A tyrosine on a helix of the YodL-like protein lay at the heart of the site examined here, with charged residues beside it and a hydrophobic patch nearby. The binder was an antibody Fv.

Target sequence: MSHPLTITSKRRTIETQGYDITLLQTPRIGQKKGYRSVYRLNVDAACHDEAMYEVFRRFNVKELMPKDTEARYIRTGDILYFDEGLEGMTYYRLQPEGWKKIGRVHVR

Starting Fv: VH: QVQLVQSGAEVKKPGASVKVSCKASGYSSTSSVINWVRQAPGQGLEWMGDITFYSGKTQYDKKFQGRVTMTRDTSISTAYMELSRLRSDDTAVYYCARIYFRESSFLSLDVWGQGTTVTVSS VL: DIQMTQSPSFLSASVGDRVTITCRASQGIDDFLAWYQQKPEKAPKRLIYAASSLASGVPSRFSGSGSGTEFTLTISSLQPEDFATYYCQQLYIVPYTFGQGTKLEIK

Every structure and binding outcome was a prediction drawn from a modelled interface, not a measurement. Binder residues carry the prefix H: (heavy) or L: (light) and target residues have none; numbering is sequential along each chain and follows no antibody scheme. Each mutant was made from, and compared with, the best design so far, termed the template.

## H:Phe106Tyr

The affinity of H:Phe106Tyr was estimated to be far lower than that of the starting design. In CDR-H3, the phenylalanine had rested against Tyr53, Leu94, Gly98 and Trp99, whereas the mutant could not be placed reliably on the target. Tyrosine adds only a hydroxyl, which suggested that this largely nonpolar patch lacked the room or a hydrogen-bonding partner for it.

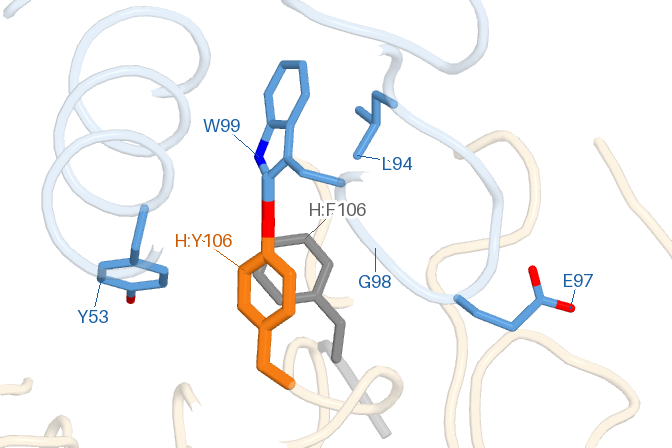
H:Phe106Tyr beside Tyr53, Leu94 and Trp99, with the old side chain in gray, the new one in orange and target residues in blue. These views use one predicted model apiece and draw its polar contacts as dashes; the text counts only contacts that most of the models share.

## L:Val94Ser

The binding prediction for L:Val94Ser was a gain, and this mutant became the template. The CDR-L3 valine had touched Val61; the serine instead formed a hydrogen bond with Asn60, backbone to backbone, while H:Phe101 gained contact with Tyr53. Since the hydroxyl took no part in that bond, the smaller, unbranched residue may simply have let the loop settle more favorably.

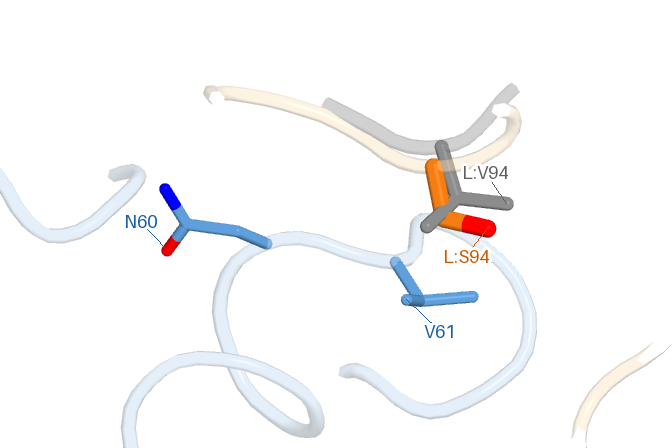
L:Val94Ser with Asn60 and Val61 of the target.

## L:Tyr92Phe

For L:Tyr92Phe, predicted binding held about steady, and the template was retained. This CDR-L3 residue kept its packing against Tyr73 and Arg75 and its backbone bond to Asn60, but lost a hydrogen bond to the Ile74 backbone. Elsewhere, L:Asp30 ceased packing against Thr76. A new salt bridge from H:Lys62 to Glu63 and contact between L:Phe32 and Arg75 may have offset these losses.

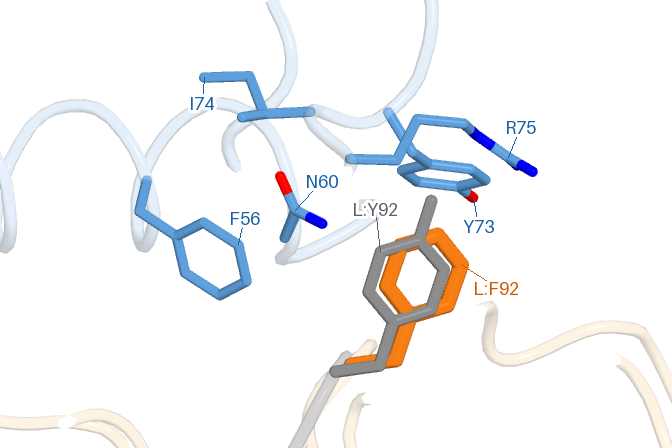
L:Tyr92Phe among Asn60, Tyr73, Ile74 and Arg75.

## H:Leu107Ile

Relative to the template, H:Leu107Ile was predicted to make the Fv a far poorer binder. Neither isomer touched the target consistently in this comparison, so direct contacts did not explain the result. The salt bridge between H:Lys57 and Glu54 disappeared, as did the contact of L:Asp31 with Pro96, perhaps because branching nearer the backbone disturbed CDR-H3 and the seating of the Fv.

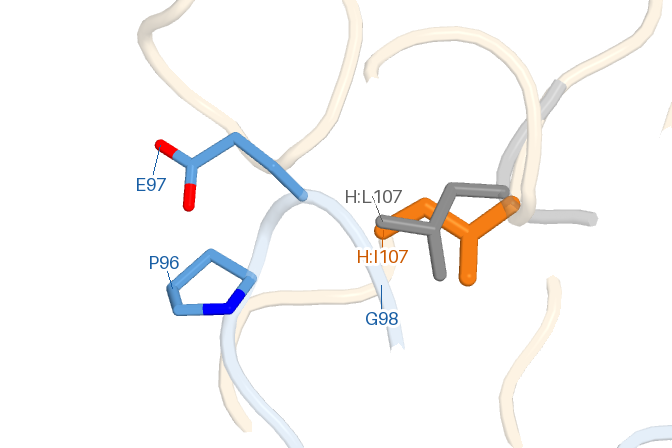
H:Leu107Ile shown with Pro96, Glu97 and Gly98.

## H:Lys57His

The estimated affinity of H:Lys57His fell far below that of the template. The CDR-H2 lysine had formed a salt bridge with Glu54 on the target helix, and no dependable bound arrangement emerged without it. Histidine is shorter and mostly uncharged at neutral pH, so it probably supplied neither the reach nor the charge.

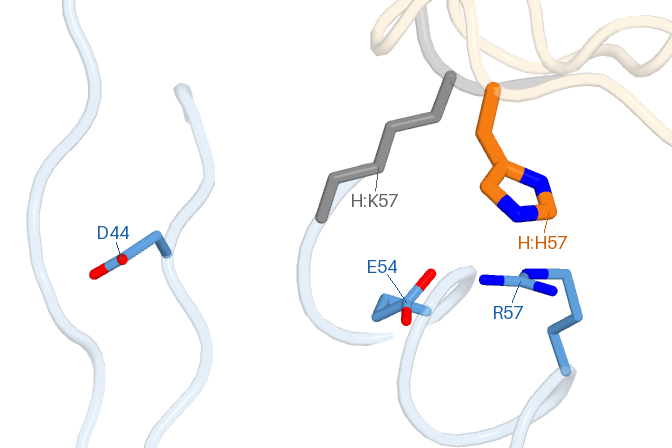
H:Lys57His with Asp44, Glu54 and Arg57.

## H:Phe106Tyr with L:Ser94 present

The prediction for H:Phe106Tyr, now made on the serine-bearing template, was again a large loss of binding. Here the phenylalanine had lain against Phe56, Leu94, Gly98 and Trp99, and the placement of the mutant was once more uncertain. The repetition strengthened the inference that the patch disfavored a polar group on the ring.

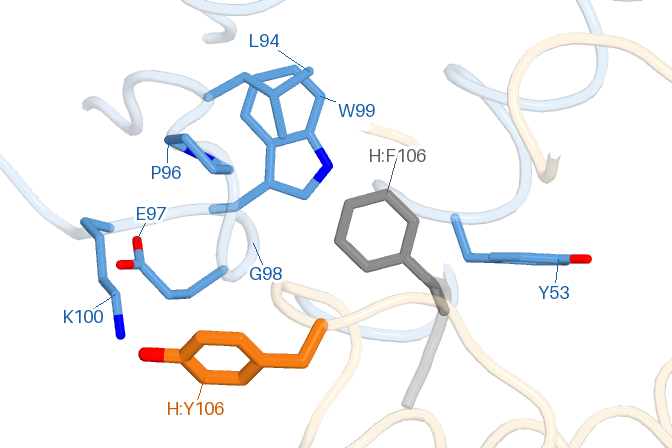
H:Phe106Tyr laid onto the earlier design's pose, with Leu94, Gly98 and Trp99.

## L:Asp30Ala

For L:Asp30Ala, computed binding was far lower. The CDR-L1 aspartate had packed against Arg75 and Thr76, forming a salt bridge with the arginine and hydrogen bonds to both the backbone and side chain of the threonine. A methyl group can make none of these polar interactions, which plausibly explained why the mutant had no well-defined position on the target.

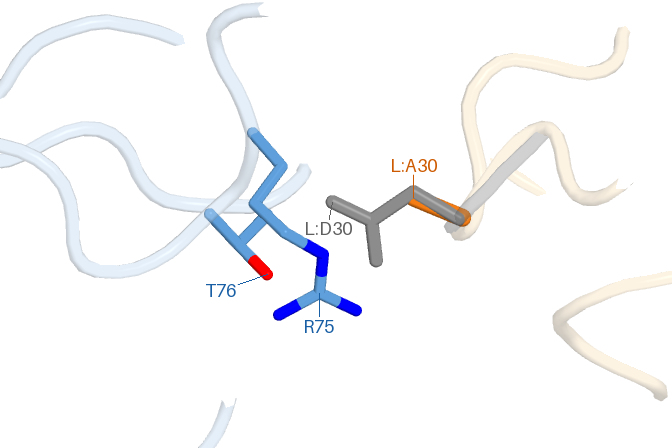
L:Asp30Ala superimposed on the earlier design's pose, beside Arg75 and Thr76.

## H:Phe106Arg

Compared with the template, H:Phe106Arg was expected to be a much poorer binder. The ring that had met Phe56, Leu94, Gly98 and Trp99 gave way to a flexible, charged side chain, and no convincing complex resulted. Burying a guanidinium group among hydrophobic residues is costly, and nearby Glu97 apparently offered too little compensation.

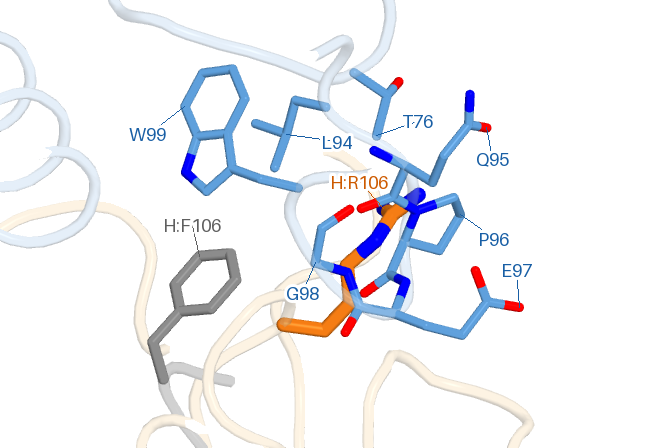
H:Phe106Arg laid onto the earlier design's pose, with Leu94, Glu97, Gly98 and Trp99.

## H:Phe101Leu

The affinity of H:Phe101Leu was estimated to be higher than that of the template, and the change was carried forward. The CDR-H3 phenylalanine had contacted Glu50 and Tyr53; leucine preserved both contacts and added Asp49. A compact aliphatic group may have fitted this stretch of helix better than a broad, flat ring.

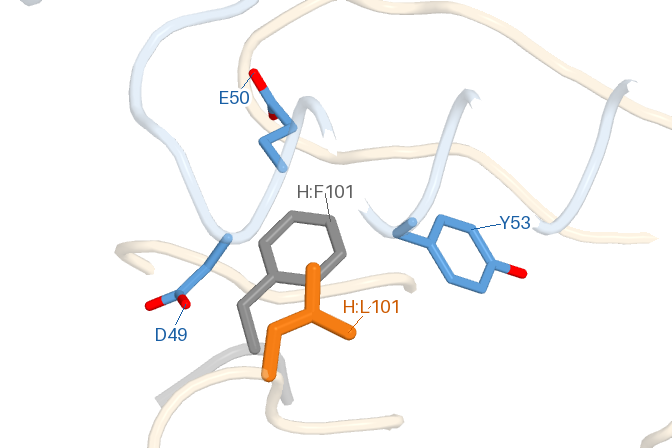
H:Phe101Leu against Asp49, Glu50 and Tyr53.

## L:Tyr92Phe with H:Leu101 present

The binding prediction for L:Tyr92Phe on this template was essentially no change, so tyrosine stayed. Phenylalanine exchanged contacts with Phe56 and Ile74 for one with Tyr73 and again gave up the Ile74 hydrogen bond. L:Asp31 replaced L:Asp30 in bonding to the Thr76 side chain, and H:Ser31 gained a bond to Asp49. The hydroxyl thus seemed dispensable in both backgrounds.

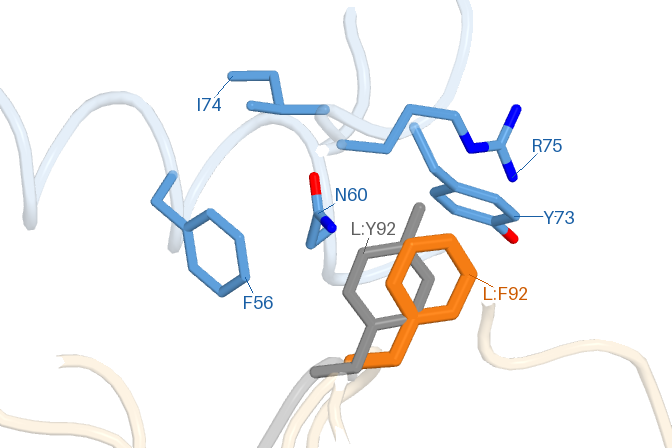
L:Tyr92Phe with Phe56, Asn60, Tyr73, Ile74 and Arg75.

## H:Leu101Arg/L:Ile93Tyr

For H:Leu101Arg/L:Ile93Tyr, modelled binding dropped sharply. The leucine had lain against Asp49, Glu50 and Tyr53, and the CDR-L3 isoleucine against Asn60 and Tyr73, but the double mutant could not be positioned with confidence. Although arginine might seem suited to the acidic pair, both changes added bulk at occupied sites, and neither could be blamed alone.

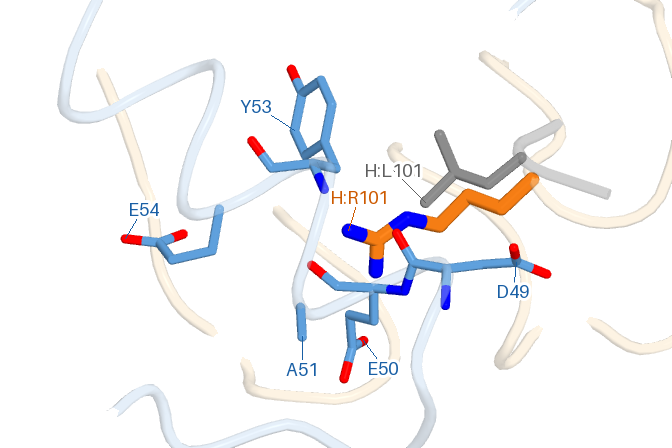
H:Leu101Arg overlaid on the earlier design's pose, with Asp49, Glu50, Tyr53 and Glu54.

## H:Thr52Trp

Relative to the template, H:Thr52Trp gave a far poorer predicted binder. The CDR-H2 threonine had touched Glu50 and hydrogen-bonded to Arg57. Tryptophan kept the Glu50 contact and reached Tyr53 but forfeited the bond, while L:Phe32 parted from Thr76. The indole was probably too large to sit against the helix without disturbing the rest of the interface.

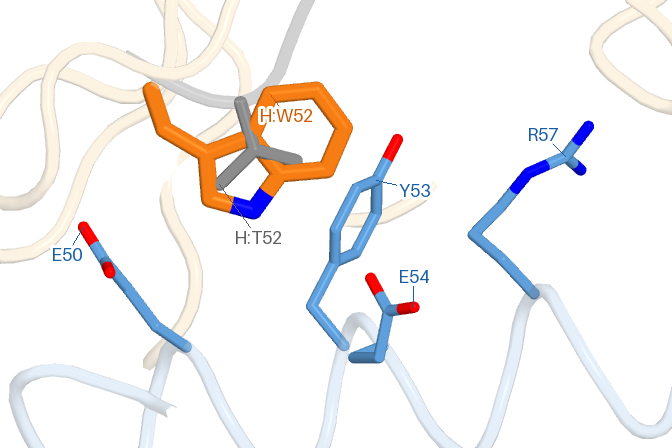
H:Thr52Trp beside Glu50, Tyr53, Glu54 and Arg57.

## L:Asp30Gly/L:Ile93Tyr

The L:Asp30Gly/L:Ile93Tyr mutant had a lower estimated affinity than the template. Glycine retained none of the aspartate's interactions with Arg75 and Thr76, and the tyrosine met Val61 and Leu64 in place of Asn60 and Tyr73. The Fv shifted, gaining heavy-chain hydrogen bonds to Asp49 and Glu50 while losing further light-chain contacts with Pro96 and Thr76. Removal of the carboxylate probably contributed, given the alanine result, but the two changes were not separated.

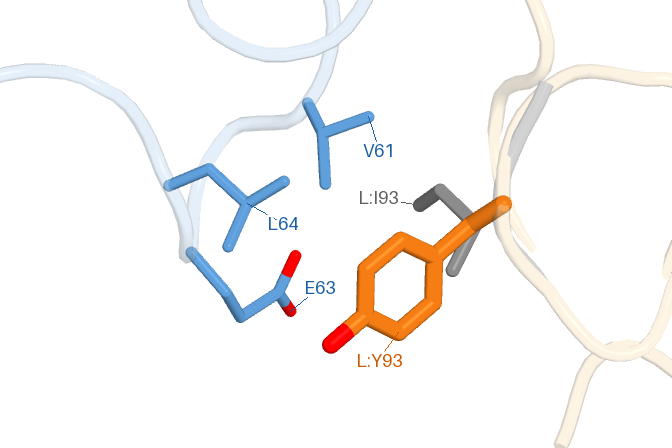
L:Ile93Tyr with Val61, Glu63 and Leu64, the old binder being laid onto the new pose.

## H:Thr52Ser

The computed verdict on H:Thr52Ser was little change in binding, and threonine was kept. Serine only grazed Arg57, lacking the threonine's hydrogen bond and its contact with Glu50. In the light chain, L:Ser94 engaged Asn60 and Val61 as L:Tyr92 released Phe56 and Ile74. Taken with the tryptophan mutant, this suggested that small size mattered more here than the Arg57 bond.

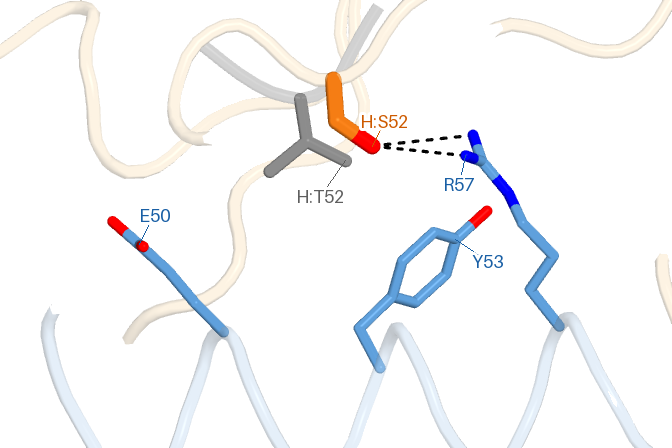
H:Thr52Ser with Glu50, Tyr53 and Arg57.

## H:Tyr54Met

For H:Tyr54Met, predicted binding stayed roughly level, leaving the template in place. The CDR-H2 tyrosine had leaned on Ile14, whereas methionine lay against Ala46 and Glu50. Both bonded to Glu50 through the binder's backbone, although L:Tyr92 lost its backbone bond to Asn60 in the mutant. One set of side-chain contacts appeared to be worth about as much as the other.

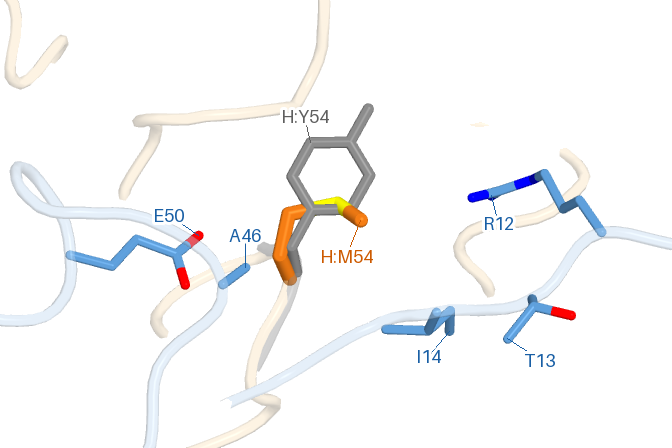
H:Tyr54Met among Ile14, Ala46 and Glu50.

## H:Tyr54Gly

Relative to the template, H:Tyr54Gly was predicted to make a better binder, and it was adopted. Glycine surrendered the Ile14 contact but kept the backbone bond to Glu50. H:Ser31 gained a hydrogen bond to Asp49, while L:Tyr92 again lost its backbone bond to Asn60. As tyrosine and methionine had performed alike, the main chain seemed the useful part of this residue, and glycine may have freed the loop to fit the helix.

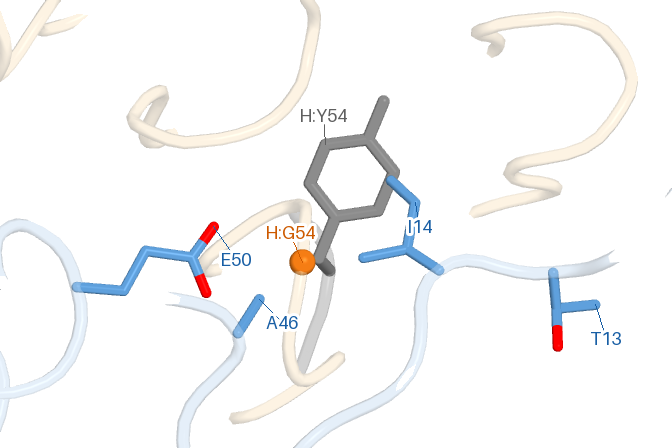
H:Tyr54Gly with Thr13, Ile14, Ala46 and Glu50.

## H:Phe106Lys/L:Ile93Thr

The affinity of H:Phe106Lys/L:Ile93Thr was estimated to be far below that of the template. Lysine abandoned Leu94, Gly98 and Trp99 for a glancing contact with Glu97, and threonine left Asn60 and Tyr73 to brush Val61. Hydrogen bonds from H:Gly54, H:Thr58 and H:Gln59 to the helix were lost, though H:Ser55 gained one to Glu50. The result agreed with earlier replacements of H:Phe106, but a contribution from the threonine could not be excluded.

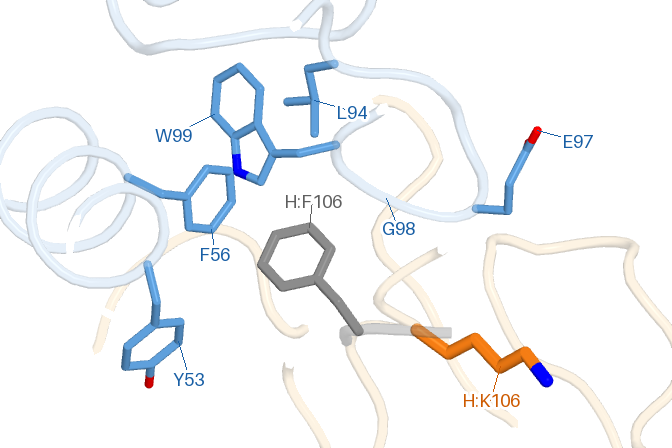
H:Phe106Lys with Leu94, Glu97, Gly98 and Trp99.

## L:Ile93Gly/L:Tyr96Trp

The binding prediction for L:Ile93Gly/L:Tyr96Trp was a gain, and both CDR-L3 changes were kept. Tryptophan preserved the tyrosine's hydrogen bond to Tyr53 and added packing against Tyr53, Phe56 and Arg57. Glycine only skimmed Asn60 and Val61, where isoleucine had rested on Asn60 and Tyr73, and L:Tyr92 recovered its backbone bond to Asn60. The indole may have covered more of the helix while glycine relaxed the loop, but neither change was tested alone.

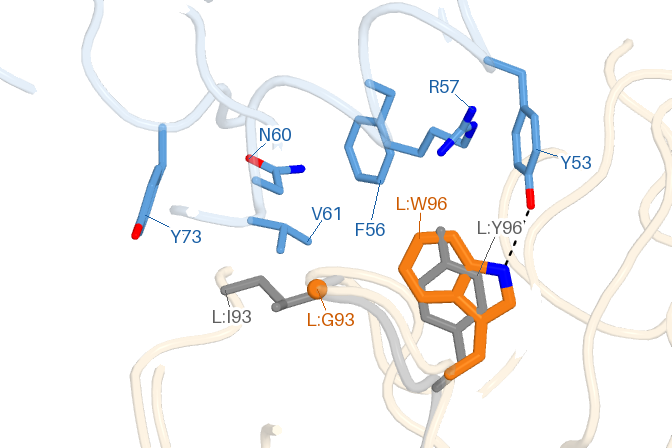
L:Ile93Gly/L:Tyr96Trp with Tyr53, Phe56, Arg57, Asn60 and Val61.

## The final design and the preferences of the site

This last mutant was the best overall, with a confidently modelled interface and far better predicted binding than the starting Fv. It carried H:Tyr54Gly/H:Phe101Leu/L:Ile93Gly/L:Val94Ser/L:Tyr96Trp.

Final Fv: VH: QVQLVQSGAEVKKPGASVKVSCKASGYSSTSSVINWVRQAPGQGLEWMGDITFGSGKTQYDKKFQGRVTMTRDTSISTAYMELSRLRSDDTAVYYCARIYLRESSFLSLDVWGQGTTVTVSS VL: DIQMTQSPSFLSASVGDRVTITCRASQGIDDFLAWYQQKPEKAPKRLIYAASSLASGVPSRFSGSGSGTEFTLTISSLQPEDFATYYCQQLYGSPWTFGQGTKLEIK

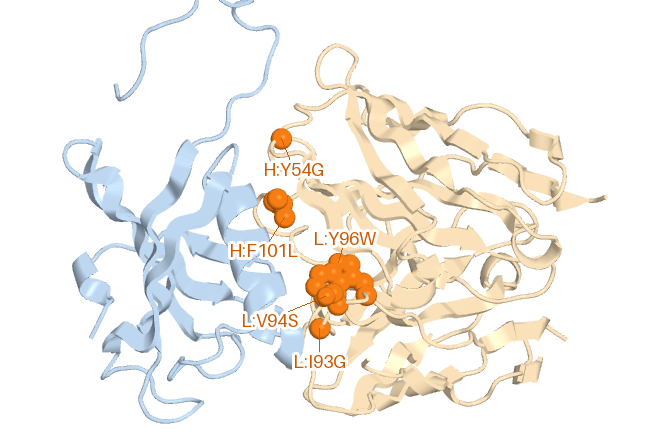
The whole final complex, with the target in pale blue, the binder in pale orange and side chains that differ from the start as orange spheres.

The predictions favored a binder that surrounded Tyr53 and its helix, with leucine at H:101 and tryptophan at L:96, the latter assessed only alongside glycine at L:93. They also favored phenylalanine at H:106 for the patch formed by Phe56, Leu94, Gly98 and Trp99, and aspartate at L:30 for the loop bearing Arg75 and Thr76. Lysine was preferred to histidine at H:57, although its partner varied from Glu54 earlier to Asp44 in the final model. Leucine was preferred to isoleucine at H:107, where it ultimately contacted Phe56.

Around these anchors, the predictions favored small residues: glycine at H:54, serine at L:94, and threonine or serine at H:52. Either tyrosine or phenylalanine served at L:92. They argued against a hydroxyl or positive charge at H:106, a bulky ring at H:52, removal of the carboxylate at L:30, and the pairing of arginine at H:101 with tyrosine at L:93.